# Minibinder variants against an HTH tetR-type domain-containing protein

The target was an HTH tetR-type domain-containing protein from Bacillota.

Target sequence: MLLFFYFAKITDERSSKSEVTILKSDEIKEAALKYFTIHGYEGASLSQIAEEVGMKKQSIYAHFKGKDDLFLQVLRDAKETELSSKLQYFSKIDSQNPEKDLYGFLQLVIDLFQKNEQLKFWLRMSFFPPVHLAKVIEKEVLDTENKVQAVLQRKFEDWIDAKVIYGDEAKTSNLAFLGVVDSIMLELVYGNDEKQLKDKLESSWKVFWRGISHQ

Starting binder: MTRREAKRYFAYFMARLAELARMLAAAGGDDPEIKRHIDFVLGRLKPLDFIFELLRRANGGVDSDNDDPKVR

Co-folded model of the target and the binder:
């Protein structure tokens, strides 16, 4: 039903070439994510990806400048999914319970990178990029981190002003919390099992929360 | 991750750190943007050094793509 309605809209309204091109571009990126995940950057080929979506390799070039361009667009889509999920989380919380809100954010981070293949791919590439793309990926990671840090800065300022956490300076609490997030990210990439992740989370959280909750 | 892969990433990030250090010195030693990039690179280097040492101790440099701590 939904696919038929979507197709009928395209044909009935004489959909613009741009809309048809976007749909095909999305199909190519979806197939590319699969092949990059299974085979890595080096092992995935444009020919394999084109075959998956029912087109010739040369037709890929109507949508992407090459394998690097396709890879980076797949990666940027994942980056935007992560960023929007994190920003939406903070937009929906009531700032009266920082303990629940901050611990819930740690749980969100774990869930995003354990349960979403697109975000698993993004996390992996942020640590183990194709070397010739590593500087570009470095910039993408730092851009995301800066935006999340800015949102958290305002949350910590509000919580300190409301006296629901202890602190003289929001920046200190924010950087300490982001250190806990970083340690969880390392366990997601380098860790051996779920027990080690849980132990890291609970230990890091307990010490951090004790440090800002009362004095 | 294999020993060969870990060595490649370690070499890359060491070279990147050297580049950023030169850029910071050229900027007068106090550039917050360059410092953020340095912190990023340091965060990638420390875990690789640990993983590289574990692989060296465990199996004398056996390369294996099946050694995958990143099963997620």
């Amino acid at each position: 039903m939904l696919l038929f309605f979507y197709f009928a809209k395209i044909t009935d309204e004489r959909s613009s070439k741009s809309e048809v091109t976007i749909l095909k571009s999305d199909e190519i990126k979806e197939a590319a994510l699969k092949y990059f995940t299974i085979h890595g950057y080096e092992g995935a080929s444009l020919s394999q990806i084109a075959e998956e979506v029912g087109m010739k390799k040369q037709s890929i070039y109507a949508h992407f400048k090459g394998k690097d361009d396709l890879f980076l667009q797949v990666l940027r889509d994942a980056k935007e999914t992560e960023l929007s999920s994190k920003l939406q989380y903070f937009s929906k919380i009531d700032s009266q319970n920082p303990e629940k809100d901050l611990y819930g954010f740690l749980q969100l981070v774990i869930d995003l990178f354990q349960k979403n293949e697109q975000l698993k791919f993004w996390l992996r590439m942020s640590f183990f990029p194709p070397v010739h793309l590593a500087k570009v990926i470095e910039k993408e990671v730092l851009d995301t981190e800066n935006k999340v840090q800015a949102v958290l800065q305002r949350k910590f300022e509000d919580w300190i002003d409301a006296k629901v956490i202890y602190g003289d300076e929001a920046k200190t609490s924010n950087l300490a919390f982001l250190g806990v997030v970083d340690s969880i990210m390392l366990e997601l990439v380098y860790g051996n099992d779920e027990k080690q992740l849980k132990d890291k989370l609970e230990s890091s959280w307990k010490v951090f929360w004790r440090g800002i909750s009362h004095q | 991750m294999t020993r060969r892969e870990a060595k490649r990433y370690f070499a890359y990030f060491m070279a990147r750190l050297a580049e950023l250090a030169r850029m910071l010195a050229a900027a007068g030693g106090d550039d917050p943007e360059i410092k953020r990039h340095i912190d990023f690179v340091l965060g990638r280097l420390k875990p690789l050094d640990f993983i590289f040492e574990l692989l060296r101790r465990a199996n004398g440099g056996v390369d294996s793509d099946n050694d995958d701590p990143k099963v997620r």

All structures and outcomes here were predicted by computation, not measured.

## Candidate 1: M1->G and L48->K

The binder's M1, in a loop, rested on target F128, while L48 in helix 2 grazed target Y190. With both substitutions, the binder was predicted to bind far worse than the starting design. No reliable pose emerged. Lost hydrophobic contact may have mattered, but neither substitution was tested alone.

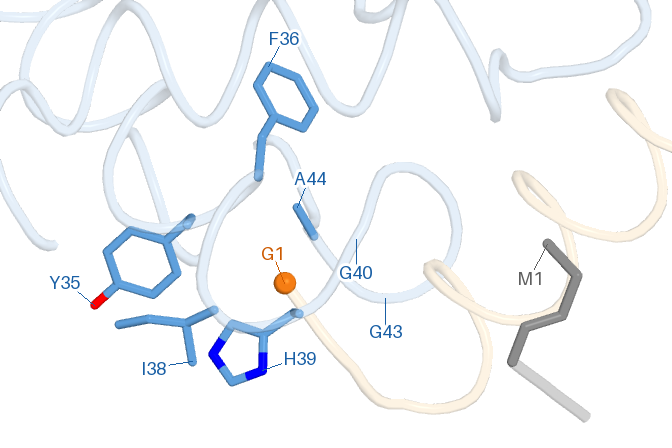
M1->G on the earlier pose near target Y35, F36 and H39, with the old side chain gray, the new one orange and target residues blue. Throughout, dashed lines are the polar contacts of just the one model drawn; the discussion ignores those that don't recur across predictions.

## Candidate 2: R16->W and K70->Y

R16 in binder helix 1 formed a salt bridge with target E138 and lay against the like-charged K135; the binder's loop residue K70 had no stable contact. Predicted binding fell far below the start, with no dependable pose. Tryptophan cannot form that salt bridge, a possible cause.

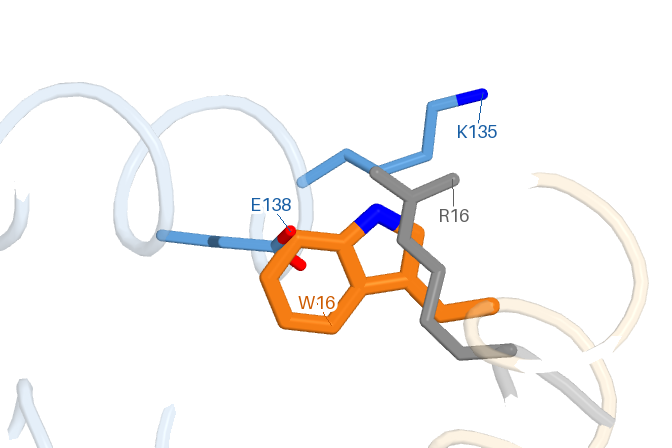
R16->W on the earlier pose, beside target K135 and E138.

## Candidate 3: R36->Q

R36 in binder helix 2 only brushed target L142 and N146. The variant's predicted binding surpassed the start, making it the best design so far, and Q36 was carried forward. Glutamine packed against target L142 and hydrogen-bonded to N146, suggesting that its shorter amide side chain fitted better. Binder Y9 also gained a hydrogen bond to the target's P129 backbone.

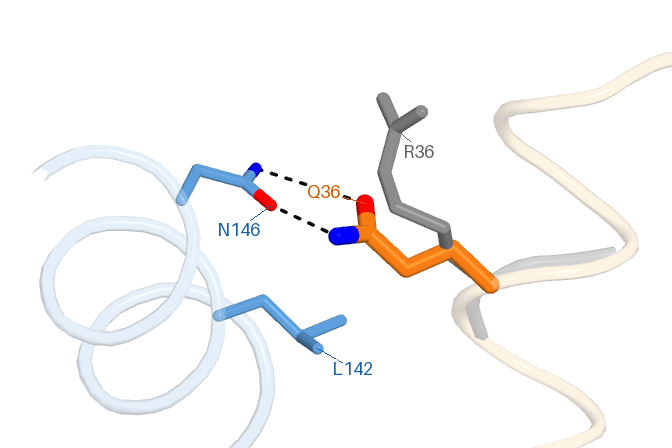
R36->Q with target L142 and N146.

## Candidate 4: G43->L and R72->V

Neither G43 in binder helix 2 nor the terminal R72 touched the target consistently. Computationally, this candidate bound better than the best design so far, and both substitutions were kept. L43 packed against target D182 and L186, V72 made no lasting contact, and binder Y9 lost its new hydrogen bond. Leucine plausibly filled empty space, although its effect was not isolated.

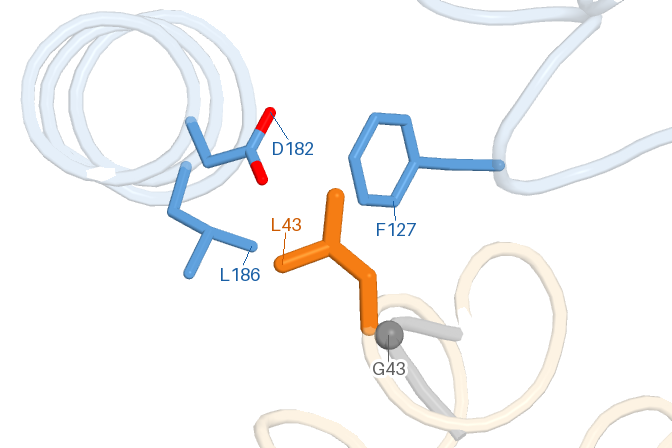
G43->L with target F127, D182 and L186.

## Candidate 5: F40->N

F40 in binder helix 2 lay against target E138, V141 and L142. The binder carrying asparagine was predicted to fall far short of the best design so far and could not be placed reliably. A small polar side chain probably covered this largely hydrophobic patch poorly.

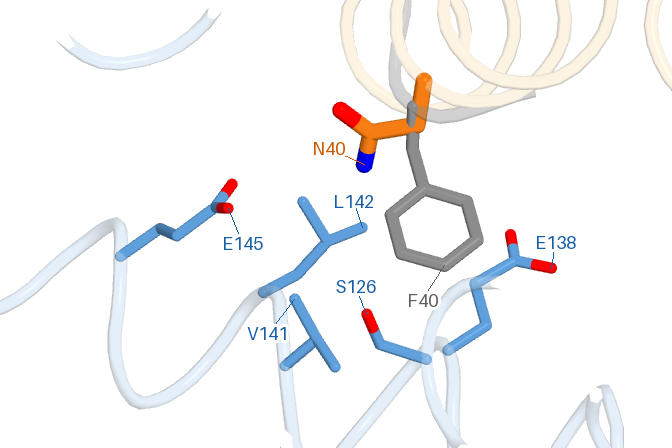
F40->N on the earlier pose, near target E138, V141 and L142.

## Candidate 6: R44->S

R44 in binder helix 2 hydrogen-bonded to target S126, including its backbone, and packed against S126 and F127. Predicted binding dropped sharply, leaving the pose uncertain. Serine can form hydrogen bonds but was probably too short to reach these partners.

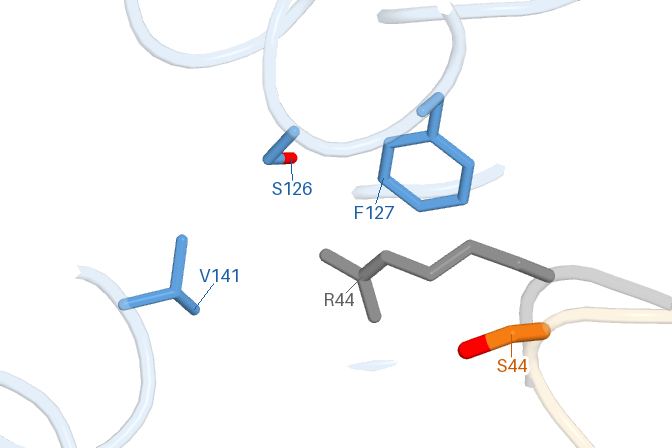
R44->S on the earlier pose, near target S126 and F127.

## Candidate 7: R16->W and E19->I

In binder helix 1, R16 and E19 formed salt bridges with target E138 and K135, respectively. The variant's modelled binding lagged far behind the best design so far, without a trustworthy pose. Removing both charges likely left those target residues without partners.

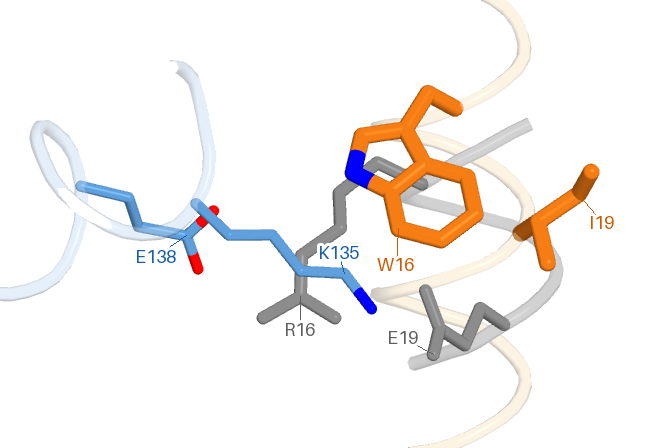
R16->W and E19->I on the earlier pose, beside target K135 and E138.

## Candidate 8: Y12->V

Y12 in binder helix 1 covered target V131 and A134. Computationally, the valine variant bound much less favorably than the best design so far, and its placement was unresolved. Valine is hydrophobic but probably lacked the ring's reach, and it suits helices less well.

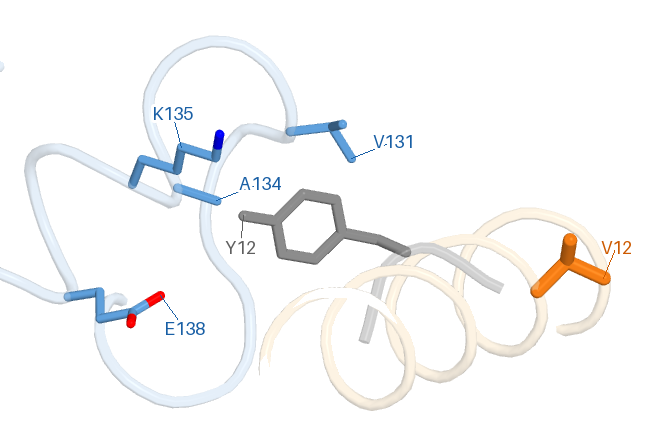
Y12->V on the earlier pose, near target V131 and A134.

## Candidate 9: F40->I and I51->V

In binder helix 2, F40 contacted target E138, V141 and L142, and I51 contacted target Y190. This candidate greatly underperformed the best design so far in predicted binding. I40 held target V141 and L142 but lost E138, and V51 had no stable contact. The smaller side chains apparently cost more than new contacts from binder R8 and Y9 could repay.

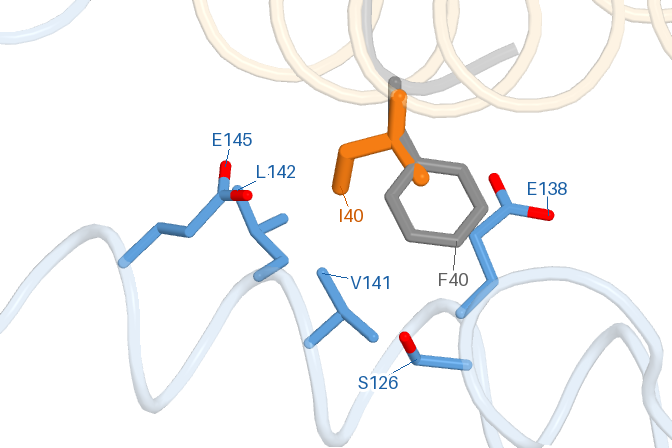
F40->I with target E138, V141 and L142.

## Candidate 10: Q36->E and R44->I

Binder Q36 engaged target L142 and N146, while binder R44 engaged target S126 and F127. Expected binding declined steeply, and no convincing pose was found. Both substitutions removed side-chain hydrogen-bond donors, so either could have contributed.

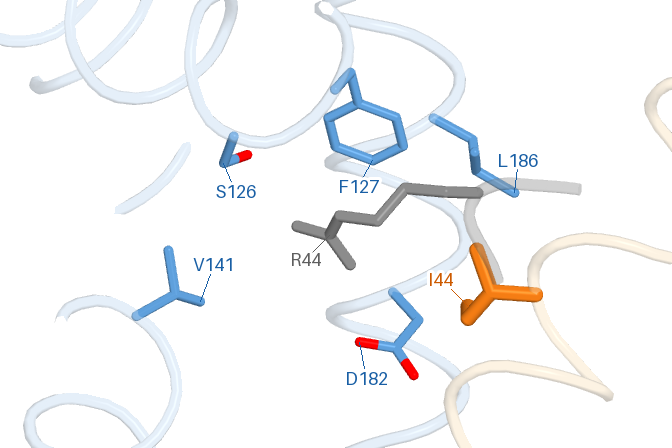
R44->I on the earlier pose, near target S126 and F127.

## Candidate 11: R16->N

Binder R16 paired with target E138 and leaned on K135. The variant's computed binding was far poorer than that of the best design so far, with no settled pose. This single substitution suggested that arginine's length and charge mattered despite the nearby lysine.

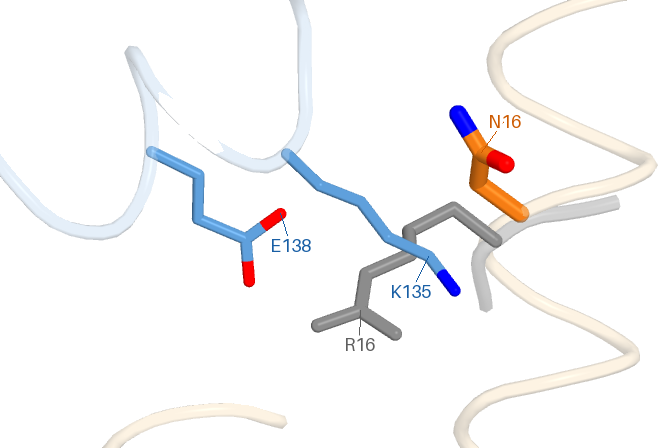
R16->N on the earlier pose, beside target K135 and E138.

## Candidate 12: R44->Q and I51->L

Binder R44 contacted target S126 and F127, and binder I51 touched target Y190. Computationally, this candidate bound far worse than the best design so far. Without a reliable pose, contacts could not explain the loss or assign it to either substitution.

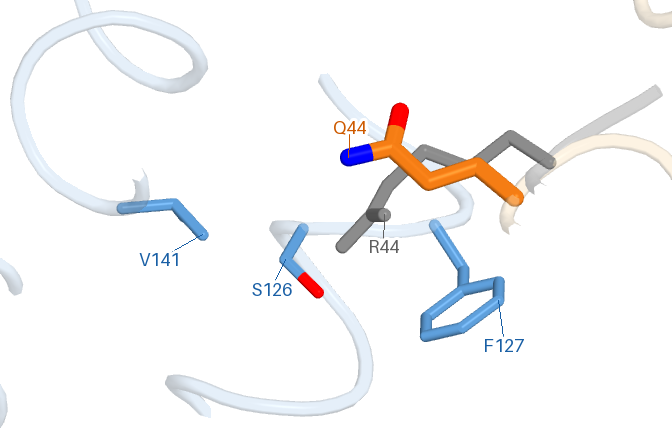
R44->Q on the earlier pose, near target S126 and F127.

## Candidate 13: P47->A

P47, within binder helix 2, sat against target L186 and Y190. The binder carrying alanine was predicted to outperform the best design so far, and A47 was carried forward. Binder A47 and L43 now touched target F127. Binder Y9 regained its bond to the target's P129 backbone and reached V131, while binder R44 lost one hydrogen bond to target S126. Proline disrupts helical hydrogen bonding, so alanine may have let the helix seat better.

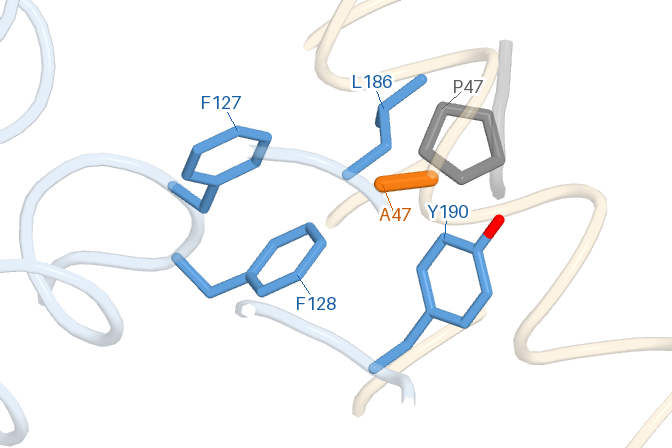
P47->A with target F127, F128, L186 and Y190.

## Candidate 14: Y12->E and R44->L

Binder Y12 rested on target V131 and A134; binder R44 bonded to the target's S126 backbone and touched F127. Predicted binding went far down, with no credible pose. A charge facing nonpolar residues, a lost hydrogen bond, or both could have been responsible.

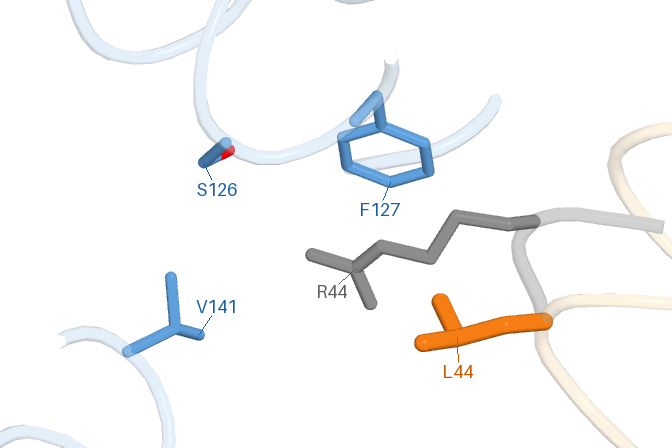
R44->L on the earlier pose, near target S126 and F127.

## Candidate 15: F40->R

Binder F40 spanned target E138, V141 and L142. The variant's predicted binding trailed the best design so far. R40 packed against target L142 and E145 and formed salt bridges with E145 and D182. These probably compensated only partly for the ring's packing.

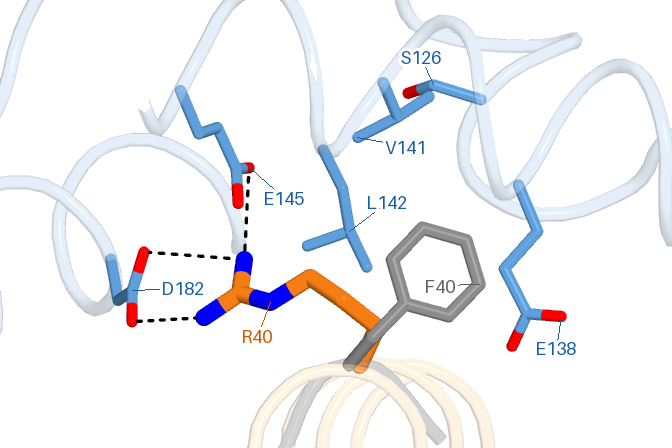
F40->R with target V141, L142, E145 and D182.

## Candidate 16: Q36->T and R44->F

Binder Q36 hydrogen-bonded to target N146, and binder R44 to the target's S126 backbone. Computationally, this candidate bound much worse than the best design so far, and its pose was undetermined. Threonine may have been too short, and phenylalanine offered no side-chain donor.

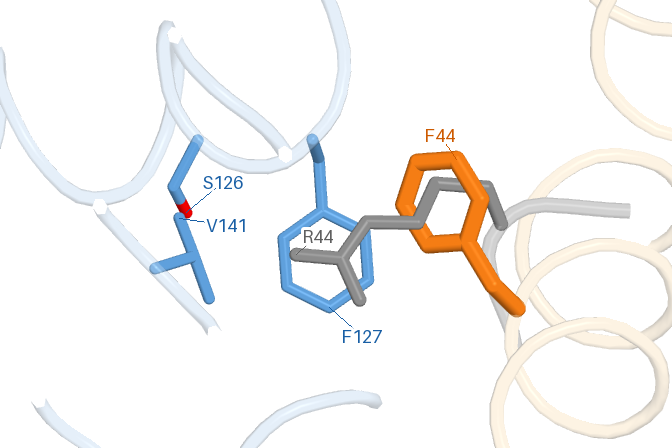
R44->F on the earlier pose, near target S126 and F127.

## Candidate 17: Y9->L and I51->F

Y9 in binder helix 1 bonded to the backbone of target F128 and P129 and packed against both and V131; binder I51 now touched target F128. This candidate roughly matched the best design so far in predicted binding and was not kept. L9 preserved the packing without the hydrogen bonds, F51 made no consistent contact, and binder E19 lost its salt bridge. New contacts from binder Y12 to the target's K135 backbone and binder F13 to target P129 may have offset these losses.

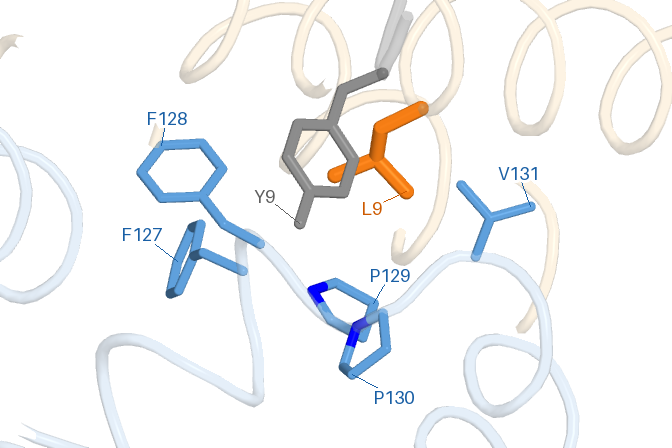
Y9->L with target F128, P129 and V131.

## Candidate 18: R44->Q

Binder R44 bonded to the target's S126 backbone and rested on F127. Predicted binding stayed about level, and arginine was retained. Q44 preserved both contacts and added a bond to the target's F127 backbone, suggesting that reach and hydrogen bonding mattered more than charge. Candidate 12's loss may therefore have involved I51->L or the proline then at binder position 47.

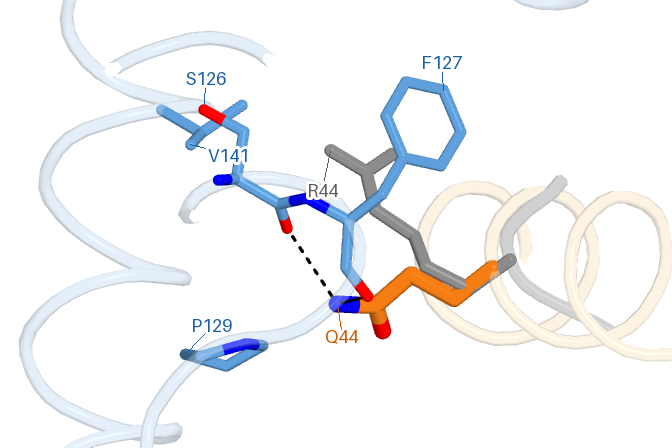
R44->Q with target S126, F127 and P129.

## The final design and what the predictions favored

Candidate 13 was the overall best. It carried R36->Q, G43->L, P47->A and R72->V and was predicted to bind far better than the start, with a confidently modelled interface.

Final binder: MTRREAKRYFAYFMARLAELARMLAAAGGDDPEIKQHIDFVLLRLKALDFIFELLRRANGGVDSDNDDPKVV

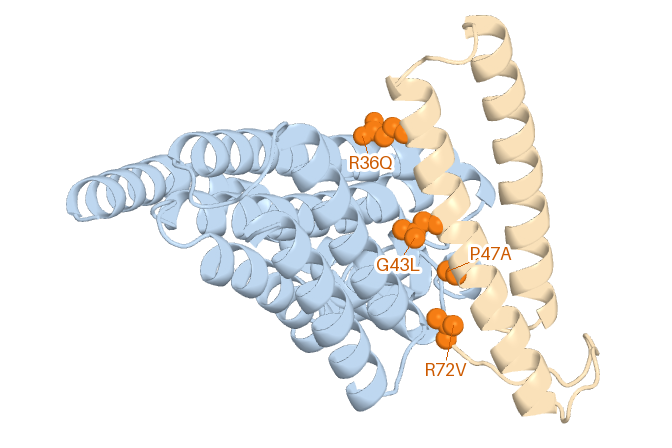
The final complex, with the target pale blue, the binder pale orange and side chains that differ from the start as orange spheres.

On binder helix 1, the predictions favored a large ring at position 12 over target V131 and A134, and arginine at 16 opposite target E138. Position 9 packed against the target's F128 and P129 loop, where leucine was tolerated in a paired substitution.

On binder helix 2, they favored glutamine at 36 for target N146, phenylalanine at 40 for target V141 and L142, and a long hydrogen-bond donor at 44 for the target's S126 backbone. Alanine was preferred to proline at 47, and leucine at 43 probably added useful packing near target L186.

The predictions disfavored short side chains at binder positions 12, 16 and 44, and polar or charged ones at 40. Every candidate with a nonpolar residue at 44 also fared far worse, although each carried a second substitution.